Designing a minibinder against the toxin RelE

A phenylalanine sits on a helix of the bacterial addiction module toxin RelE, with leucines and charged side chains nearby. This patch is the target of an 87-residue minibinder. Every structure and outcome described here comes from prediction, and none from experiment.

Target sequence: MKLIFDPRAEKFLDKIRDKERTKVFEYILLFEEYGFELDNRYLKKVTKNIWELRPKNIRLFFIKRATNYLIVHAMYKKSQKITKKTLKLLEKRIKSYL

Starting binder sequence: MKKKEENLENLSPTELLREMIEIISRIQDSLEKNGKPDPEDVEYVRRLIVRLKEKLKKNPDNKRLYKIFVMLLDIFERLRKKAAKRQ

The binder meets RelE with its second helix (including positions 18 to 32) and its fourth (including 64 to 78). Mutations always refer to the binder. Each variant is built on and compared with the reference, the best design so far.

Is R64Y+I75V predicted to strengthen the binder's hold on RelE?

Result: No, predicted binding stays roughly where it was, and the reference stands. Binder position 64 trades a salt bridge with target E32 for tyrosine packing against target M1, K2 and L3, perhaps an even exchange. The smaller binder V75 still reaches target D18.

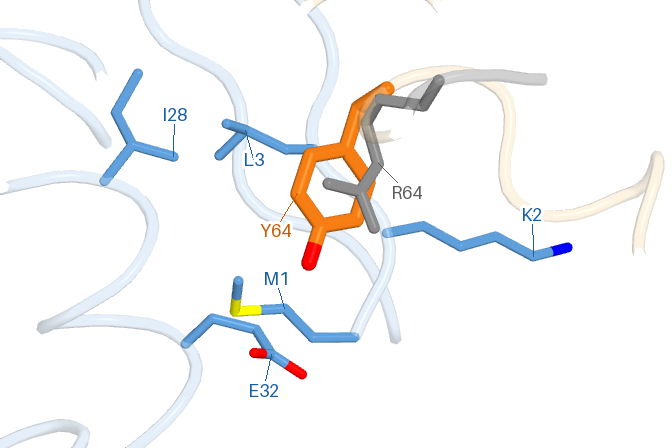
R64Y near target M1, K2, L3 and E32, with the old side chain gray, the new one orange and target residues blue. These views use one predicted model apiece and draw its polar contacts as dashes; the text counts only contacts that most of the models share.

Is the R18L+V50A variant likely to gain or lose affinity?

Result: Likely neither, so it is set aside. Binder L18 gives up arginine's salt bridge with target E33 but lies against target E26, L29 and L30, where nonpolar contact may compensate. Position 50, in the binder's third helix, makes no lasting contact either way.

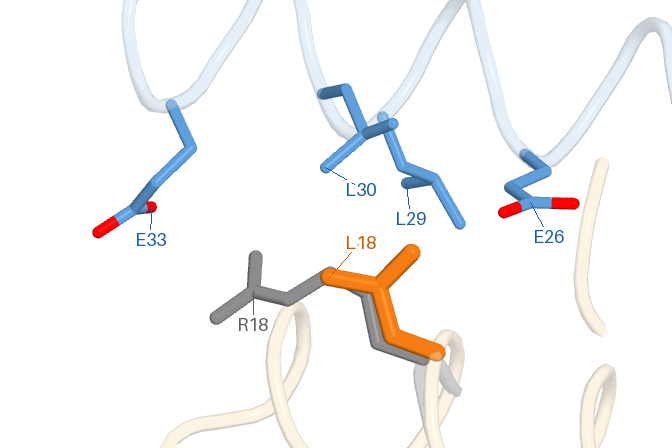
R18L beside target E26, L29, L30 and E33.

How would I21Y+M71I affect binding?

Result: Very unfavourably, by prediction, and both are dropped. In the reference, both binder residues rest on target F25, and I21 also meets target E26. The variant yields no reliable bound structure. Tyrosine may be too bulky here, but the branched isoleucine could also be responsible.

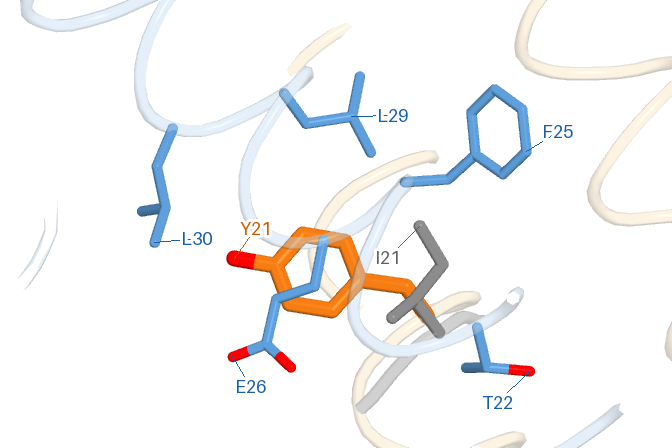
I21Y with target T22, F25, E26 and L29.

Is complex formation predicted to be favoured or disfavoured by I21V+E54K?

Result: Strongly favoured, and this becomes the reference. Binder V21 keeps contact with target E26 but leaves F25, while binder L17, R18 and Q28 gain packing on target L29, E33 and T22 respectively. A smaller side chain may let the helix settle better. Binder K54 stays off the interface, though its charge reversal could contribute.

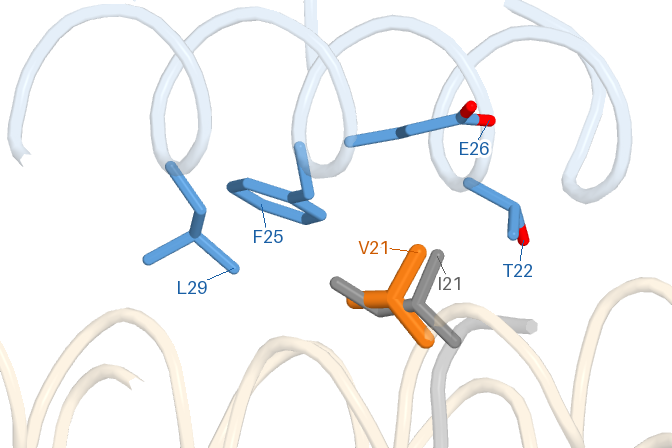
I21V with target T22, F25, E26 and L29.

After Q28H+L72Y, does predicted binding go down?

Result: Yes, sharply, so the reference stays. Binder Q28 lies against target K19 and T22 and hydrogen-bonds to T22, while binder L72 touches target F25. With rings at both positions, no dependable complex emerges. Either ring might be a poor fit.

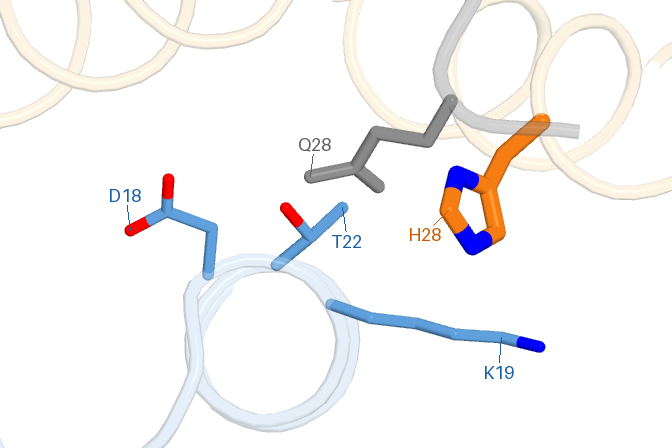
Q28H near target D18, K19 and T22.

Is Q28L+I68L expected to impair binding?

Result: Yes, severely, and neither is kept. Binder L28 contacts target D18 and K19 but loses both the packing and the hydrogen bond with T22. Binder L68 retains target F25 and adds F5. Losing T22 is a plausible cost, although the change of shape at 68 may matter too.

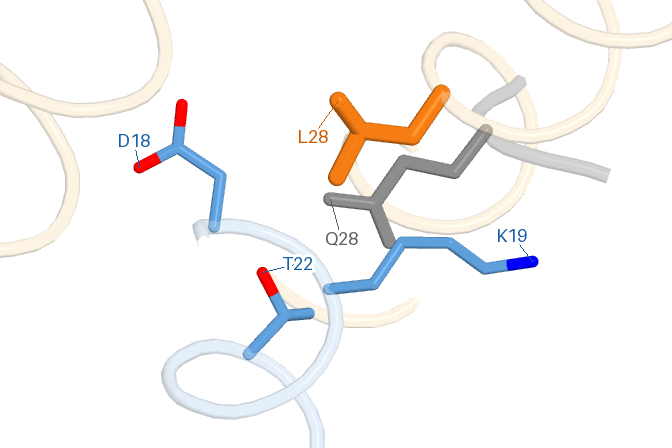
Q28L near target D18, K19 and T22.

Does R18L+M71H strengthen the modelled hold on RelE?

Result: Yes, it does, and both enter the reference. Binder L18 replaces the salt bridge to target E33 with packing across L29, L30 and E33. Binder H71 meets target F25 as methionine did, and binder I68 gains target L29. R18L appeared earlier in a neutral pair, so the benefit may depend on the histidine or on the changed background.

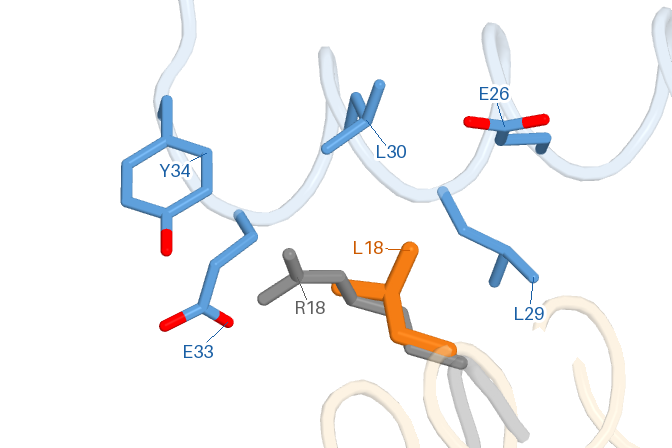
R18L beside target E26, L29, L30 and E33.

Is S25L+R78L likely to gain or lose affinity?

Result: Likely to lose a great deal, so it is discarded. Binder S25 only grazes target T22, whereas leucine presses on K19 and T22, and binder Q28 loses its T22 contacts, suggesting crowding. At binder position 78, leucine removes a like charge near target R21 but also the salt bridge with target D18.

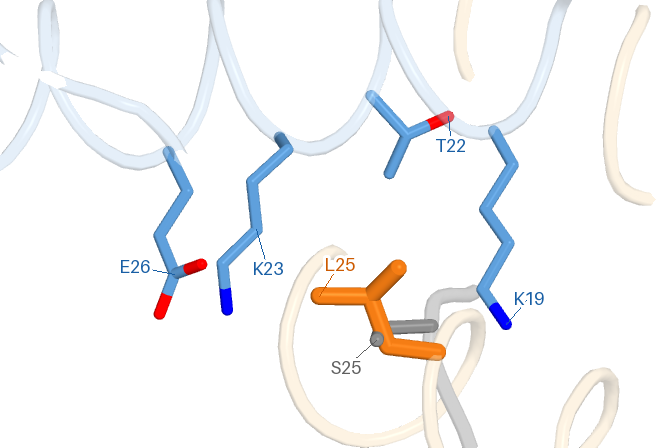
S25L with target K19, T22, K23 and E26.

What effect would Q28L+L73T have on binding?

Result: An unfavourable one, as predicted binding suffers, and the reference is unchanged. Binder L28 keeps only target K19, again losing T22. Binder position 73 has no stable target contact before or after. Two setbacks with different partners suggest that leucine suits position 28 poorly.

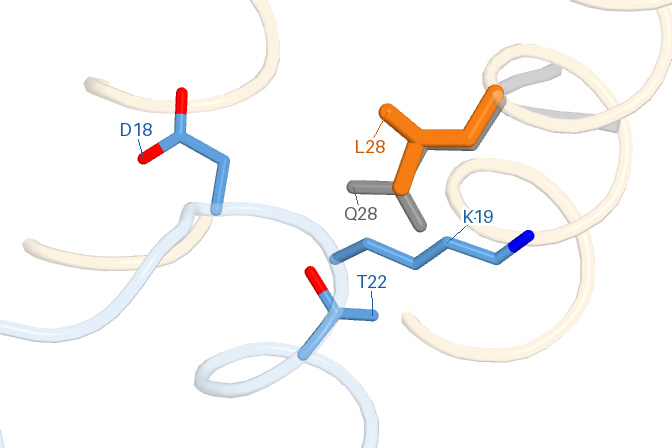
Q28L with target D18, K19 and T22.

Do the predictions favour or disfavour complex formation with T14V+R64M?

Result: They favour it, giving a new reference. Binder V14 settles against target L29, E32 and E33, which threonine only brushed. Binder M64 gives up the salt bridge with target E32, escapes the like charge of target K2 and lies along strand residues L3, I4 and F5. Both plausibly help by burying nonpolar surface.

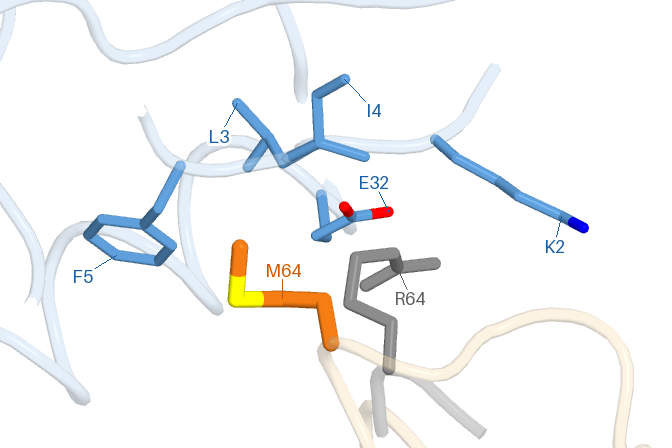
R64M beside target K2, L3, I4, F5 and E32.

Does predicted binding drop after L17M+L72A?

Result: Yes, it drops, and the pair is left behind. Binder M17 touches target L29 as leucine did, but binder A72 no longer reaches target F25, and binder V14 loses its packing. Shortening position 72 may leave a gap beside the target's ring.

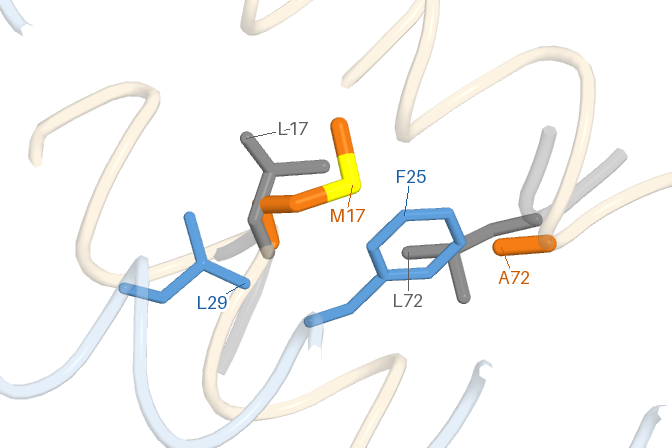
L17M and L72A with target F25 and L29.

Would Q28M+N59E impair binding?

Result: No, predicted binding is left intact, with no gain to carry forward. Binder M28 lacks glutamine's hydrogen bond but packs against target D18, K19 and T22. Binder loop position 59 stays clear of RelE. Unlike leucine, methionine still reaches T22, so that reach may matter more than the hydrogen bond.

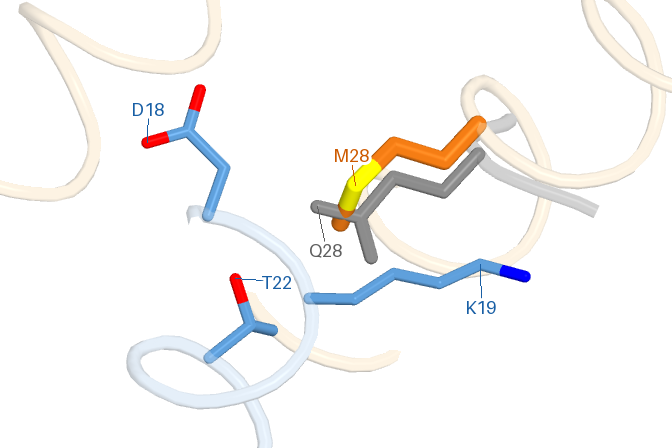
Q28M near target D18, K19 and T22.

Is L17M+I68F predicted to tighten the binder's grip?

Result: No, the predicted grip is much weaker, and the reference holds. Binder M17 keeps target L29, and binder F68 keeps target F25 and L29, while binder V14 loses target E32 and E33. These contacts hardly explain so large a fall. The ring may crowd the interface, but L17M is also shared with an earlier setback.

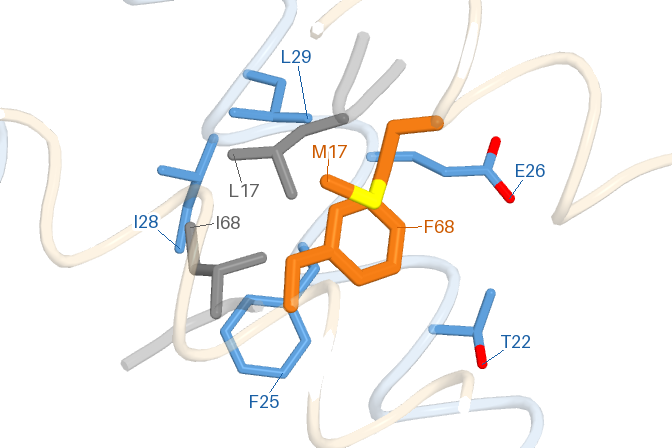
I68F and L17M with target T22, F25, E26, I28 and L29.

Should L18M+H71Q gain or lose affinity?

Result: Probably neither, so it is not adopted. Binder M18 keeps target L29 and swaps L30 for E33. Binder Q71 stays against target F25 and adds a hydrogen bond to target R21. Both positions seem to allow some variety.

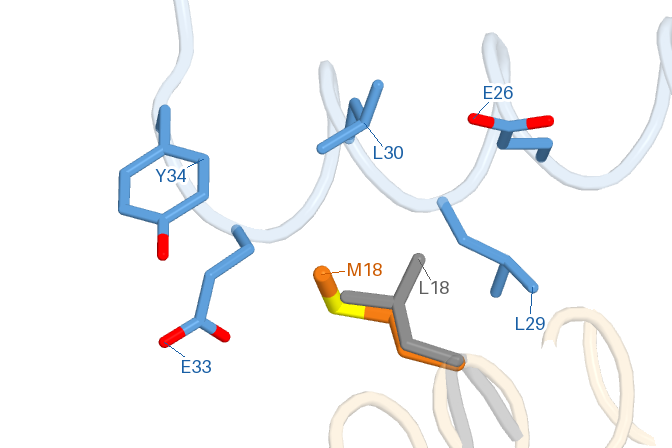
L18M beside target E26, L29, L30 and E33.

How is V21A+E32D expected to affect binding?

Result: Unfavourably, and the reference is retained. Binder A21 still touches target E26, but binder D32 loses glutamate's packing and salt bridge with target K19. Binder Q28 also loses its hydrogen bond to target T22. Shortening both side chains may loosen the second helix.

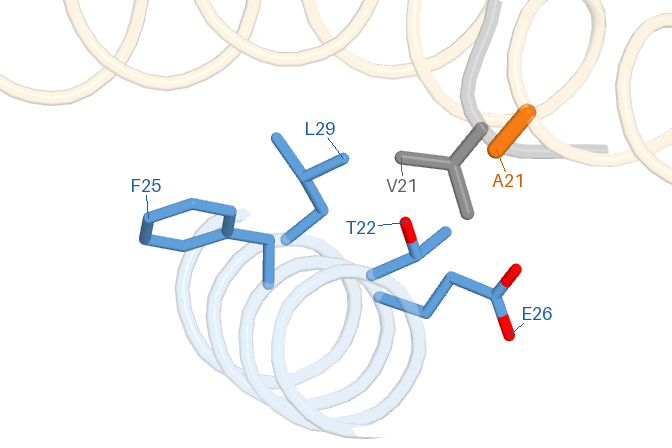
V21A with target T22, F25, E26 and L29.

Is the modelled complex favoured or disfavoured by E32D+K67L?

Result: Favoured, and both are carried forward. Here binder D32 keeps the salt bridge with target K19, though not the packing. Binder L67 trades a salt bridge with target E10 for packing on F5 and E10, and binder I68 gains target I28. Leucine plausibly extends the nonpolar patch. Since aspartate is tolerated here, V21A becomes the likelier cause of the previous loss.

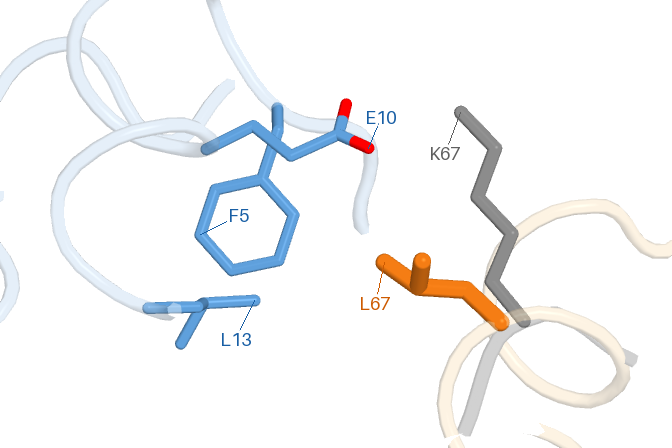
K67L beside target F5, E10 and L13.

This last variant is the best overall, with far better predicted binding than the start and a confidently modelled interface. It carries T14V+R18L+I21V+E32D+E54K+R64M+K67L+M71H.

Final binder sequence: MKKKEENLENLSPVELLLEMVEIISRIQDSLDKNGKPDPEDVEYVRRLIVRLKKKLKKNPDNKMLYLIFVHLLDIFERLRKKAAKRQ

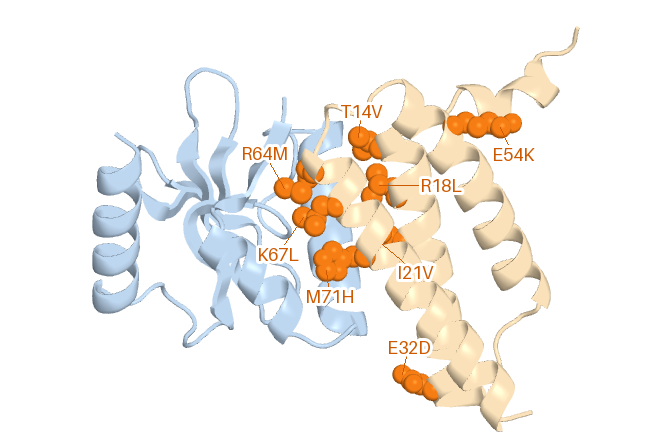
The final complex, with the target pale blue, the binder pale orange and side chains that differ from the start as orange spheres.

What does RelE want from a binder? The predictions favour a mostly nonpolar core, with binder I68, H71 and L72 around target F25, and binder V14, L17 and L18 around target L29. They favour valine at binder position 21, and nonpolar M64 and L67 against the target strand bearing F5. At the polar edge, the best design has a long side chain at binder position 28 reaching target T22, acids at 29 and 32 facing target K19, and arginine at 78 facing target D18.

The predictions argue against leucine at binder position 28, and for caution with rings at 21, 28, 68 and 72, alanine at 21 or 72, methionine at 17, and leucine at 25, 68 or 78. Every mutation came in a pair, so these preferences remain inferences.